# Editing a minibinder against a bacterial DUF2693 domain-containing protein

Target sequence: MKQKKRPASQTEAMKLRWKKRIVFEKGYTEMCAEWMAERLEALTDHLQYGHAAIAYQKQNGDFKLVKATLIYYEAEFHKKYDPTQIEGAVVYWNVDEQRWTTFQMENFMEWRPIV

Starting binder sequence: DEEEEEELKEEALDLLEEMAEEIADSEEFRKKMKKLLKSVKKAKDQSNELIVVGVMFLDKALEAGDSERLQRLIEKNTDLLEALQEQVKKRDAQ

Folding the sequences together gives this model.
């Protein structure tokens, strides 16, 4: 467990906000939204140091599977990545398309690390 | 179309419950998965939530191992979720 992370109370507050947004935007049950928020938090931690395959839904309902990272974030935007600032859009570097883009957190499905 | 969507939802729920039995590595985790599925039965949009939960279960199943039974469940679940997604797209388009 890394000690450089924000305080646990701040993490729990962040996940609660994400859960509430997911419920509000999609009407999912609180249990599903809570599970999604937990996975999203782990994803934002992982992306800062590695690559992930992320599955999410596009606005038209199609599934999208991307190879993503945040390793280049600090160099590009000249500030440290701060997931507590996420209000809805989750930014990522699309490795295959070689560009920054986003998905809305309520469209998130799942992720796996790429080793 | 609505009837087909309902059939797909029922089939997917049954399959995900079966997957929960196969992939749960503890009684605590099995109960959590079953409680989540029970929650989905009460959802306003069961189809969309079932798709999301189904992908989460597929992810866990892929980590759980490679038994023949689990592989069959993964293949069936994948097919059902894709079919359900197609029905949701048709519903939402018109």
């Amino acid at each position: 467990m890394k000690q450089k992370k924000r305080p646990a109370s701040q993490t729990e507050a962040m996940k609660l906000r994400w859960k509430k947004r997911i419920v509000f935007e999609k009407g999912y049950t609180e249990m599903c939204a809570e599970w999604m928020a937990e996975r999203l938090e782990a994803l934002t931690d992982h992306l800062q140091y590695g690559h992930a395959a992320i599955a999410y839904q596009k606005q038209n309902g199609d599934f999208k599977l991307v190879k993503a990272t945040l390793i280049y974030y600090e160099a590009e935007f000249h500030k440290k990545y701060d997931p507590t600032q996420i209000e809805g859009a989750v930014v990522y570097w699309n490795v295959d398309e070689q560009r920054w883009t986003t998905f809305q957190m309520e469209n998130f499905m799942e992720w796996r690390p790429i080793v | 179309d609505e009837e087909e969507e309902e059939e797909l939802k029922e089939e997917a729920l049954d399959l995900l419950e079966e997957m929960a039995e196969e992939i749960a590595d503890s009684e605590e985790f099995r109960k959590k998965m079953k409680k989540l599925l029970k929650s989905v039965k009460k959802a306003k949009d069961q189809s969309n939530e079932l798709i999301v939960v189904g992908v989460m279960f597929l992810d866990k199943a892929l980590e759980a191992g490679d038994s023949e039974r689990l592989q069959r469940l993964i293949e069936k679940n994948t097919d059902l979720l894709e079919a359900l997604q197609e029905q949701v797209k048709k519903r939402d388009a018109q």

All structures and binding outcomes here are computed predictions, not measurements.

## Q to N at position 85

Assume we change Q to N at position 85, in the binder's fourth helix. Is binding predicted to drop?

Prediction: No, it is predicted to rise sharply. Both side chains rest against target F63 and hydrogen-bond to the backbone of target G61, but N85 adds a hydrogen bond to target Q57. Being one carbon shorter probably places the amide better. This variant becomes the working design.

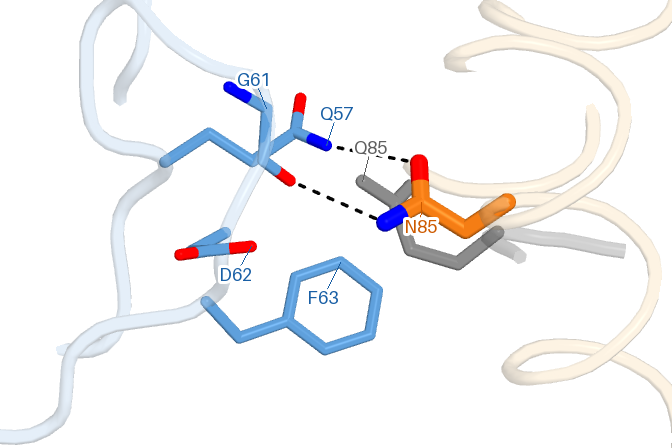
Q to N at position 85, with the old side chain gray, the new one orange, and target Q57, G61, D62 and F63 blue. The close-ups each come from a single predicted structure, whose polar contacts are dashed; a bond that most other predictions lack is treated as absent in the text.

## Q to N at position 46, D to W at position 59

Do Q to N at loop position 46 and D to W at position 59, in helix 3, undermine the working design?

Prediction: No, they build on it. Position 46 has no lasting target contact either way. Binder D59 forms a salt bridge with target R112 but sits near the like-charged E110. W59 instead spreads across target A53, A55, L65, E110, W111 and R112. Elsewhere, binder N48 gains hydrogen bonds to target Y28 and Q57, and binder V52 reaches target M109. Broader packing and less repulsion plausibly help, though neither edit is tested alone. Both are carried forward.

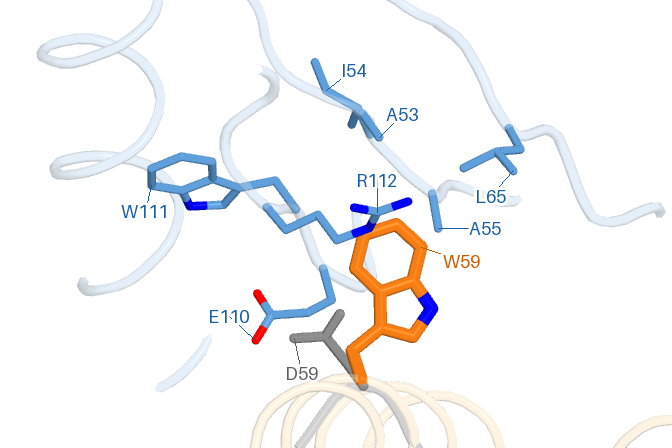
D to W at position 59, with target A53, A55, L65, E110, W111 and R112.

## M to K at position 56, N to H at position 85

Is the variant with M to K at position 56, in helix 3, and N to H at position 85 predicted to bind better?

Prediction: No, far worse. Binder M56 lies against target W35 and M36. Lysine leaves M36, gaining a salt bridge to target E110 and a hydrogen bond to the target's M109 backbone. Binder H85 lacks the bond to target Q57. Either loss could outweigh the gains, and neither edit is kept.

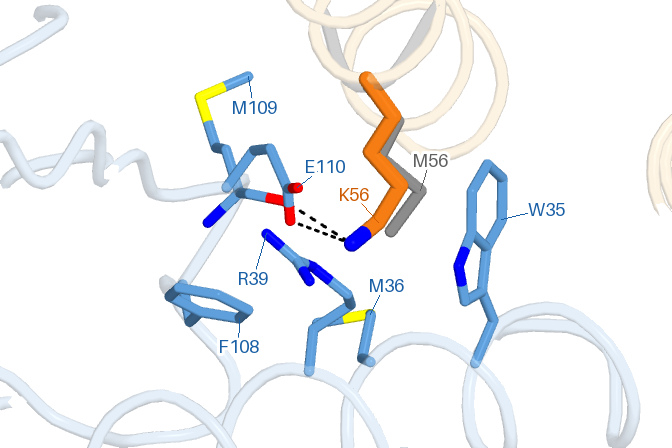
M to K at position 56, with target W35, M36, M109 and E110.

## E to T at position 49

Suppose we change E to T at position 49, in helix 3. Is binding expected to fall?

Prediction: Yes, steeply. Binder E49 nestles against target Y28, T29 and C32, hydrogen-bonding to both the side chain and backbone of T29. Threonine loses T29 entirely, probably for lack of reach, and binder N48 loses its bonds to target Y28 and Q57. The working design keeps E49.

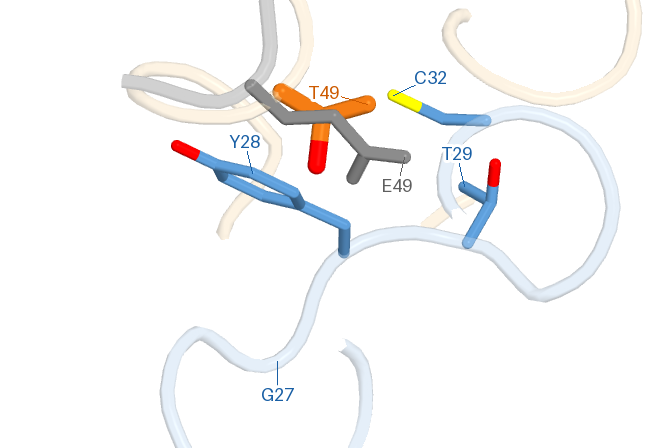
E to T at position 49, with target Y28, T29 and C32.

## K to V at position 32, L to V at position 36

Do K to V at position 32 and L to V at position 36, both in helix 2, set the working design back?

Prediction: Yes, they do. Binder V32 still meets target W35, but V36 gives up leucine's contact with that ring, retaining target M31 and C32. Binder N85 also loses its bond to target Q57. Valine's shorter reach and weaker helix preference may both matter. The pair is dropped.

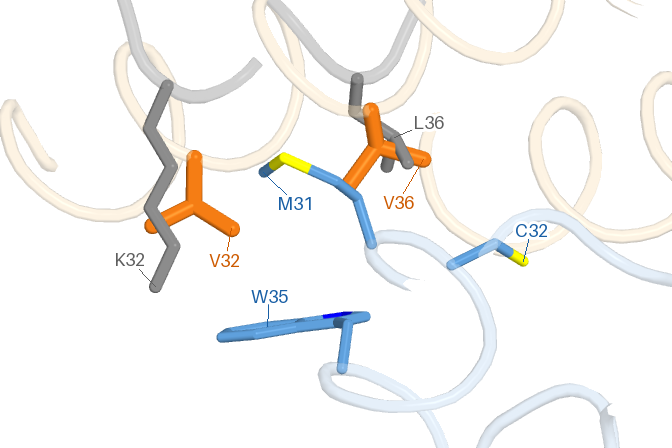
L to V at position 36 and K to V at position 32, with target M31, C32 and W35.

## V to A at position 55

Does V to A at position 55, in helix 3, give a better predicted binder?

Prediction: No, a worse one. Both residues touch target M109, so the contacts alone do not explain the decline. Alanine may bury less of that nonpolar side chain. Binder V55 stays.

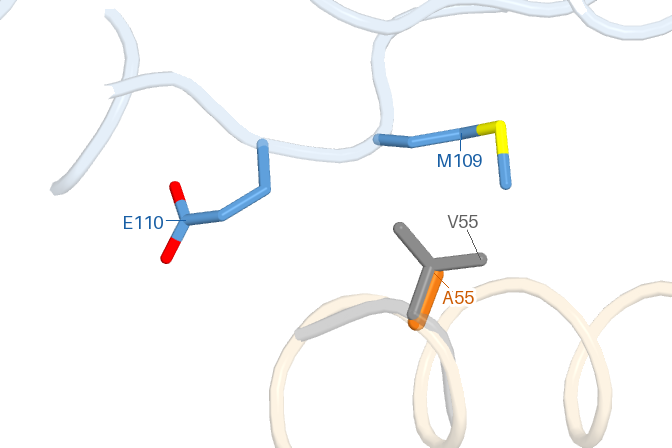
V to A at position 55, with target M109 and E110.

## K to M at position 32

Imagine changing K to M at position 32. Is binding predicted to weaken?

Prediction: No, it stays about level. Methionine leans on target W35 as lysine does, although binder L36 slips off that ring. The positive charge therefore seems dispensable. The working design is unchanged.

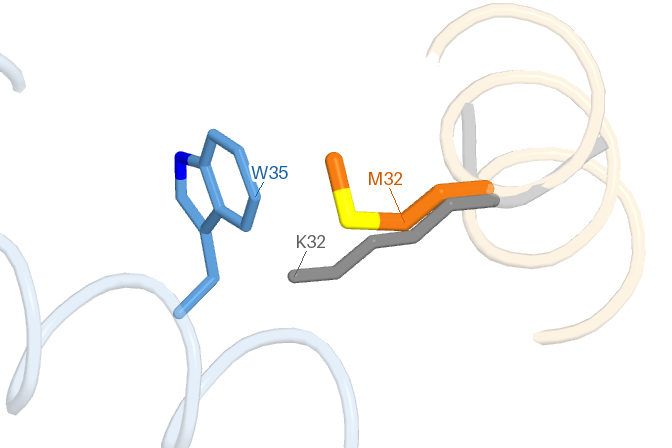
K to M at position 32, with target W35.

## L to H at position 36, N to Y at position 48

Do L to H at position 36 and N to Y at position 48, in helix 3, undercut the working design?

Prediction: Yes, severely. Beforehand, binder L36 covers target M31, C32 and W35, while binder N48 hydrogen-bonds to target Y28 and Q57. The variant cannot be placed reliably, so its contacts are unknown. Polar histidine may suit the greasy patch poorly, or tyrosine may be too bulky. Both are discarded.

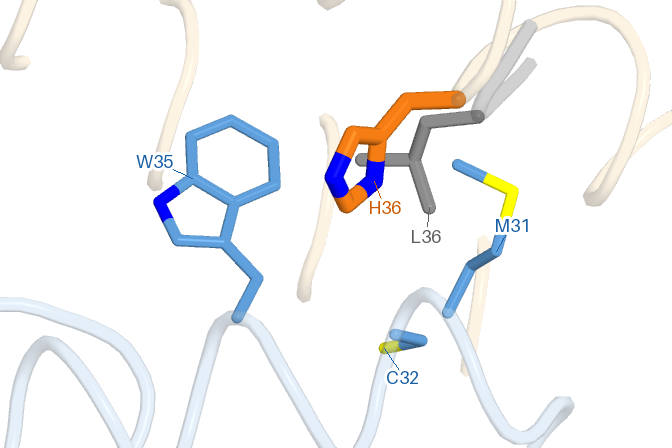
L to H at position 36, with target M31, C32 and W35.

## M to R at position 56, K to R at position 90

Is the variant with M to R at position 56 and K to R at position 90, in helix 4, predicted to bind more tightly?

Prediction: No, less tightly. Position 90 makes no stable contact before or after. Binder R56 keeps target W35 but trades target M36 for a salt bridge with E110, and approaches the target's positive R39. As with lysine, a salt bridge seems a poor substitute for nonpolar contact here. Neither edit is retained.

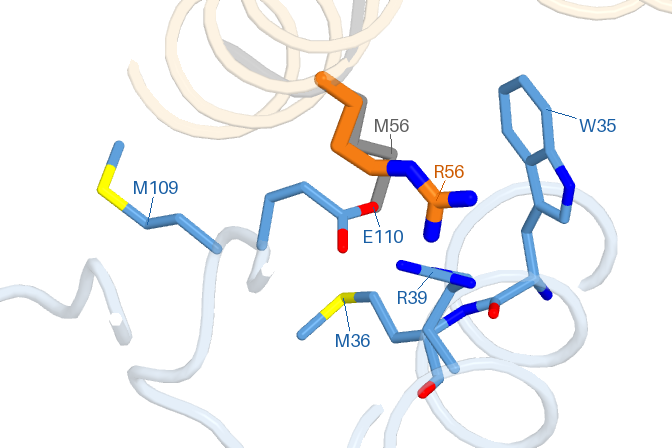
M to R at position 56, with target W35, M36, R39 and E110.

## K to Q at position 32

Say we introduce K to Q at position 32. Does predicted binding drop?

Prediction: No, it holds roughly steady. Glutamine only grazes target W35, where lysine lies against it, suggesting that this particular contact contributes little. The working design retains K32.

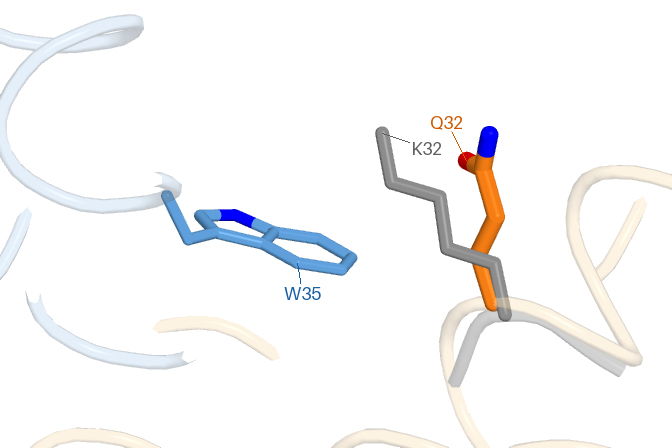
K to Q at position 32, with target W35.

## L to F at position 36, W to M at position 59

Do L to F at position 36 and W to M at position 59 erode what the working design does well?

Prediction: Yes, they erode it. Binder F36 preserves leucine's partners, target M31, C32 and W35. Binder M59 keeps target E110, W111 and R112 but loses A53, A55 and L65. Losing tryptophan's broad ring is the likelier cause, though phenylalanine may contribute. The variant is set aside.

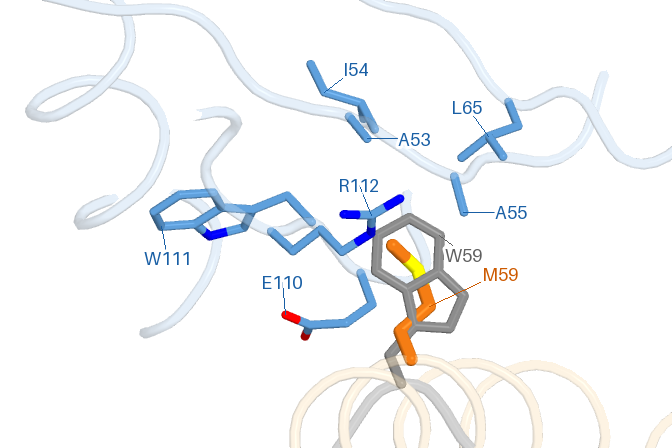
W to M at position 59, with target A53, A55, L65, E110, W111 and R112.

## F to L at position 29, K to V at position 32

Do F to L at position 29, in helix 2, and K to V at position 32 make a better predicted binder?

Prediction: No, a comparable one. Binder L29 only brushes target W35, which F29 rests against, but V32 maintains contact and binder K60 joins in. This tolerance of V32 hints that position 36 is behind the decline with paired valines. Neither edit is adopted.

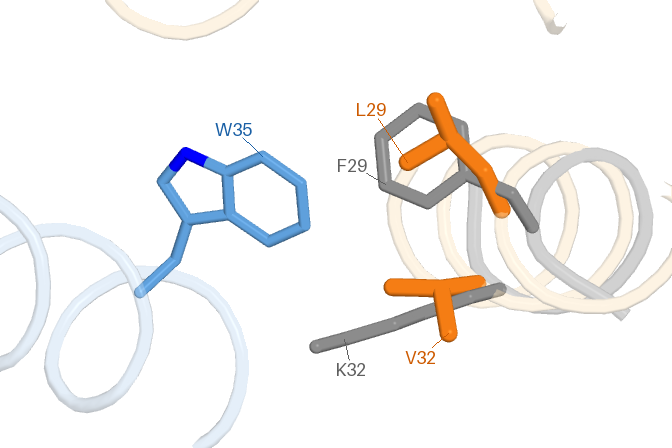
K to V at position 32 and F to L at position 29, with target W35.

## M to R at position 33

Assume we change M to R at position 33, in helix 2. Is binding predicted to suffer?

Prediction: No, it remains much the same. Arginine settles against target W35, which methionine hardly reaches, while binder F29 loses its contact there. The gain and loss may cancel. Binder M33 remains.

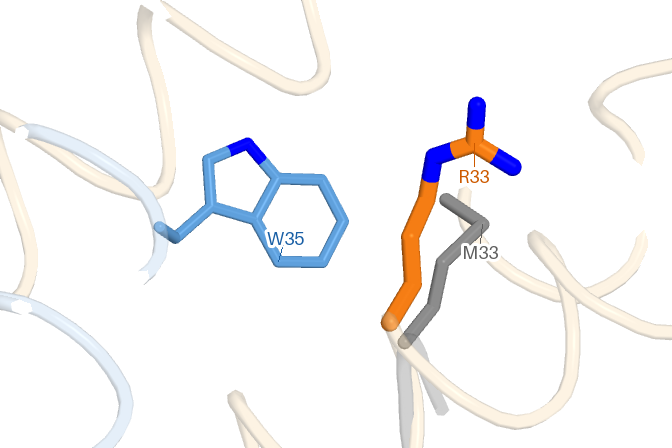
M to R at position 33, with target W35.

## E to L at position 49, E to Q at position 82

Do E to L at position 49 and E to Q at position 82, in helix 4, undermine the working design?

Prediction: Yes, drastically. No trustworthy arrangement of the complex emerges. Binder E82 has no persistent target contact to lose, whereas leucine cannot supply the hydrogen bonds from binder E49 to target T29. That points to position 49, consistent with the threonine variant. Both edits are dropped.

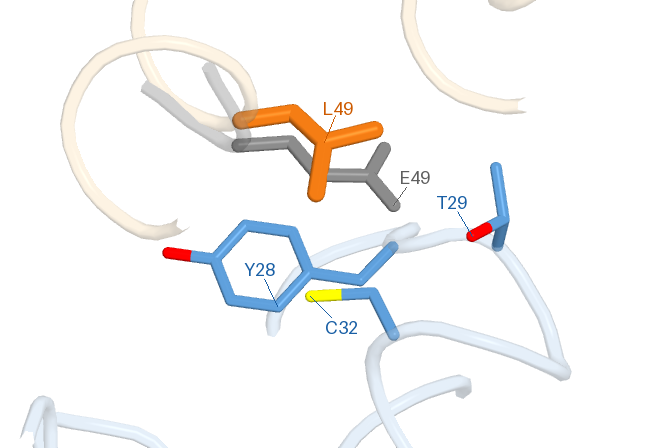
E to L at position 49, with target Y28, T29 and C32.

## E to W at position 63

Is the variant with E to W at position 63, in helix 3, predicted to be the better binder?

Prediction: No, about equal. Tryptophan lies against target R112, which glutamate only skims in the working design. Extra contact here apparently adds little, and the edit is not kept.

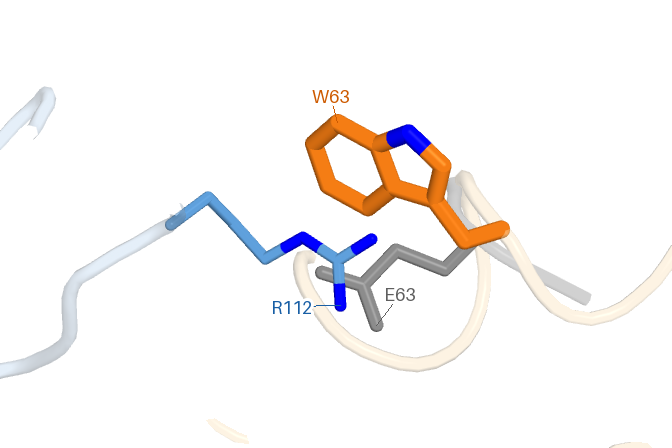
E to W at position 63, with target R112.

## E to Y at position 49, M to F at position 56

Suppose we combine E to Y at position 49 with M to F at position 56. Is binding expected to decline?

Prediction: Yes, greatly. The binder's placement becomes too uncertain to show what replaces E49's bonds to target T29 or M56's contacts with target W35 and M36. Rigid rings may fit poorly where flexible chains sit, but the edits cannot be separated. Neither is carried forward.

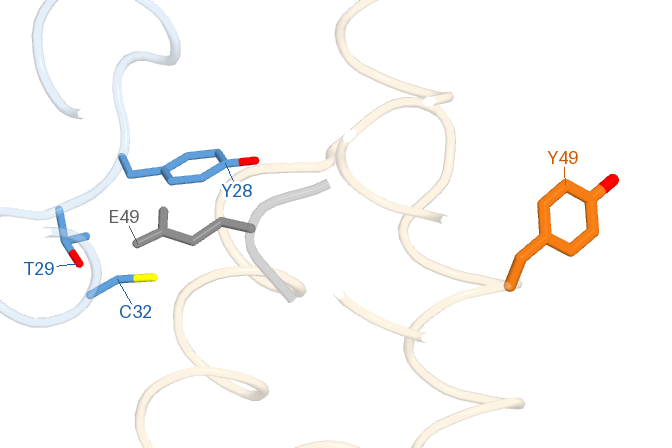
E to Y at position 49, with the variant overlaid on the working design's pose beside target Y28, T29 and C32.

## W to N at position 59, N to D at position 85

Do W to N at position 59 and N to D at position 85 compromise the working design?

Prediction: Yes, it fares worse. Binder N59 hydrogen-bonds to target E110 and R112 but abandons A53, A55, L65 and W111. Binder D85 loses its hold on target Q57, G61 and F63, perhaps because aspartate's side chain cannot donate a hydrogen bond. Binder I51 also leaves target F63. Either edit could be responsible, and both are rejected.

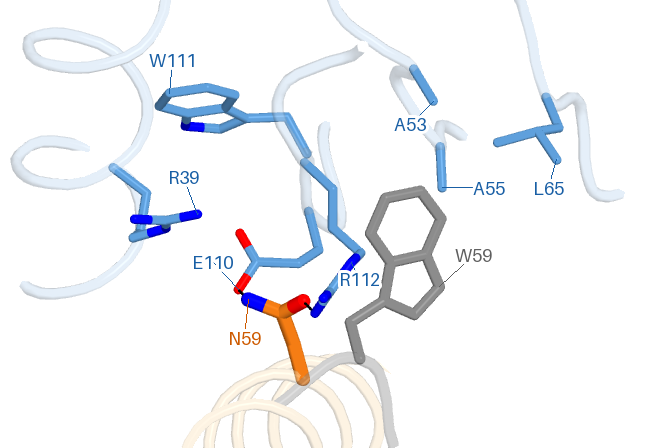
W to N at position 59, with target A53, A55, L65, E110, W111 and R112.

## What this target wants from a binder

The best design carries Q to N at position 46, D to W at position 59 and Q to N at position 85. It is predicted to bind far better than the starting design, with a confidently modelled interface.

Final sequence: DEEEEEELKEEALDLLEEMAEEIADSEEFRKKMKKLLKSVKKAKDNSNELIVVGVMFLWKALEAGDSERLQRLIEKNTDLLEALNEQVKKRDAQ

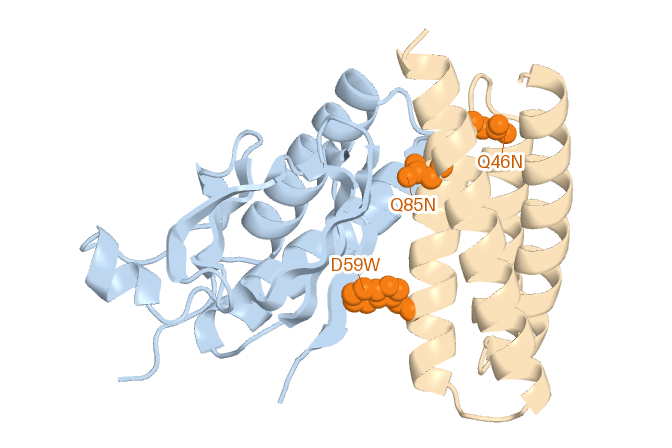
The final complex, with the target pale blue, the binder pale orange and side chains that differ from the start as orange spheres.

The predictions favor precisely placed polar groups on the binder: E49 for target T29, and N85 for target Q57 and G61. Single edits support both. Binder N48 bridges target Y28 and Q57, though it is never tested alone.

They also favor substantial nonpolar side chains: binder W59 across the target's strands, V55 against target M109, M56 against target W35 and M36, and L36 over target M31, C32 and W35. Except at position 55, this evidence comes from paired edits. Binder positions 29, 32, 33 and 63 tolerate change without evident gain.

On these predictions, avoid replacing the binder's E49, shrinking positions 36, 55 or 59, putting positive charge at 56, or giving up the short amide at 85.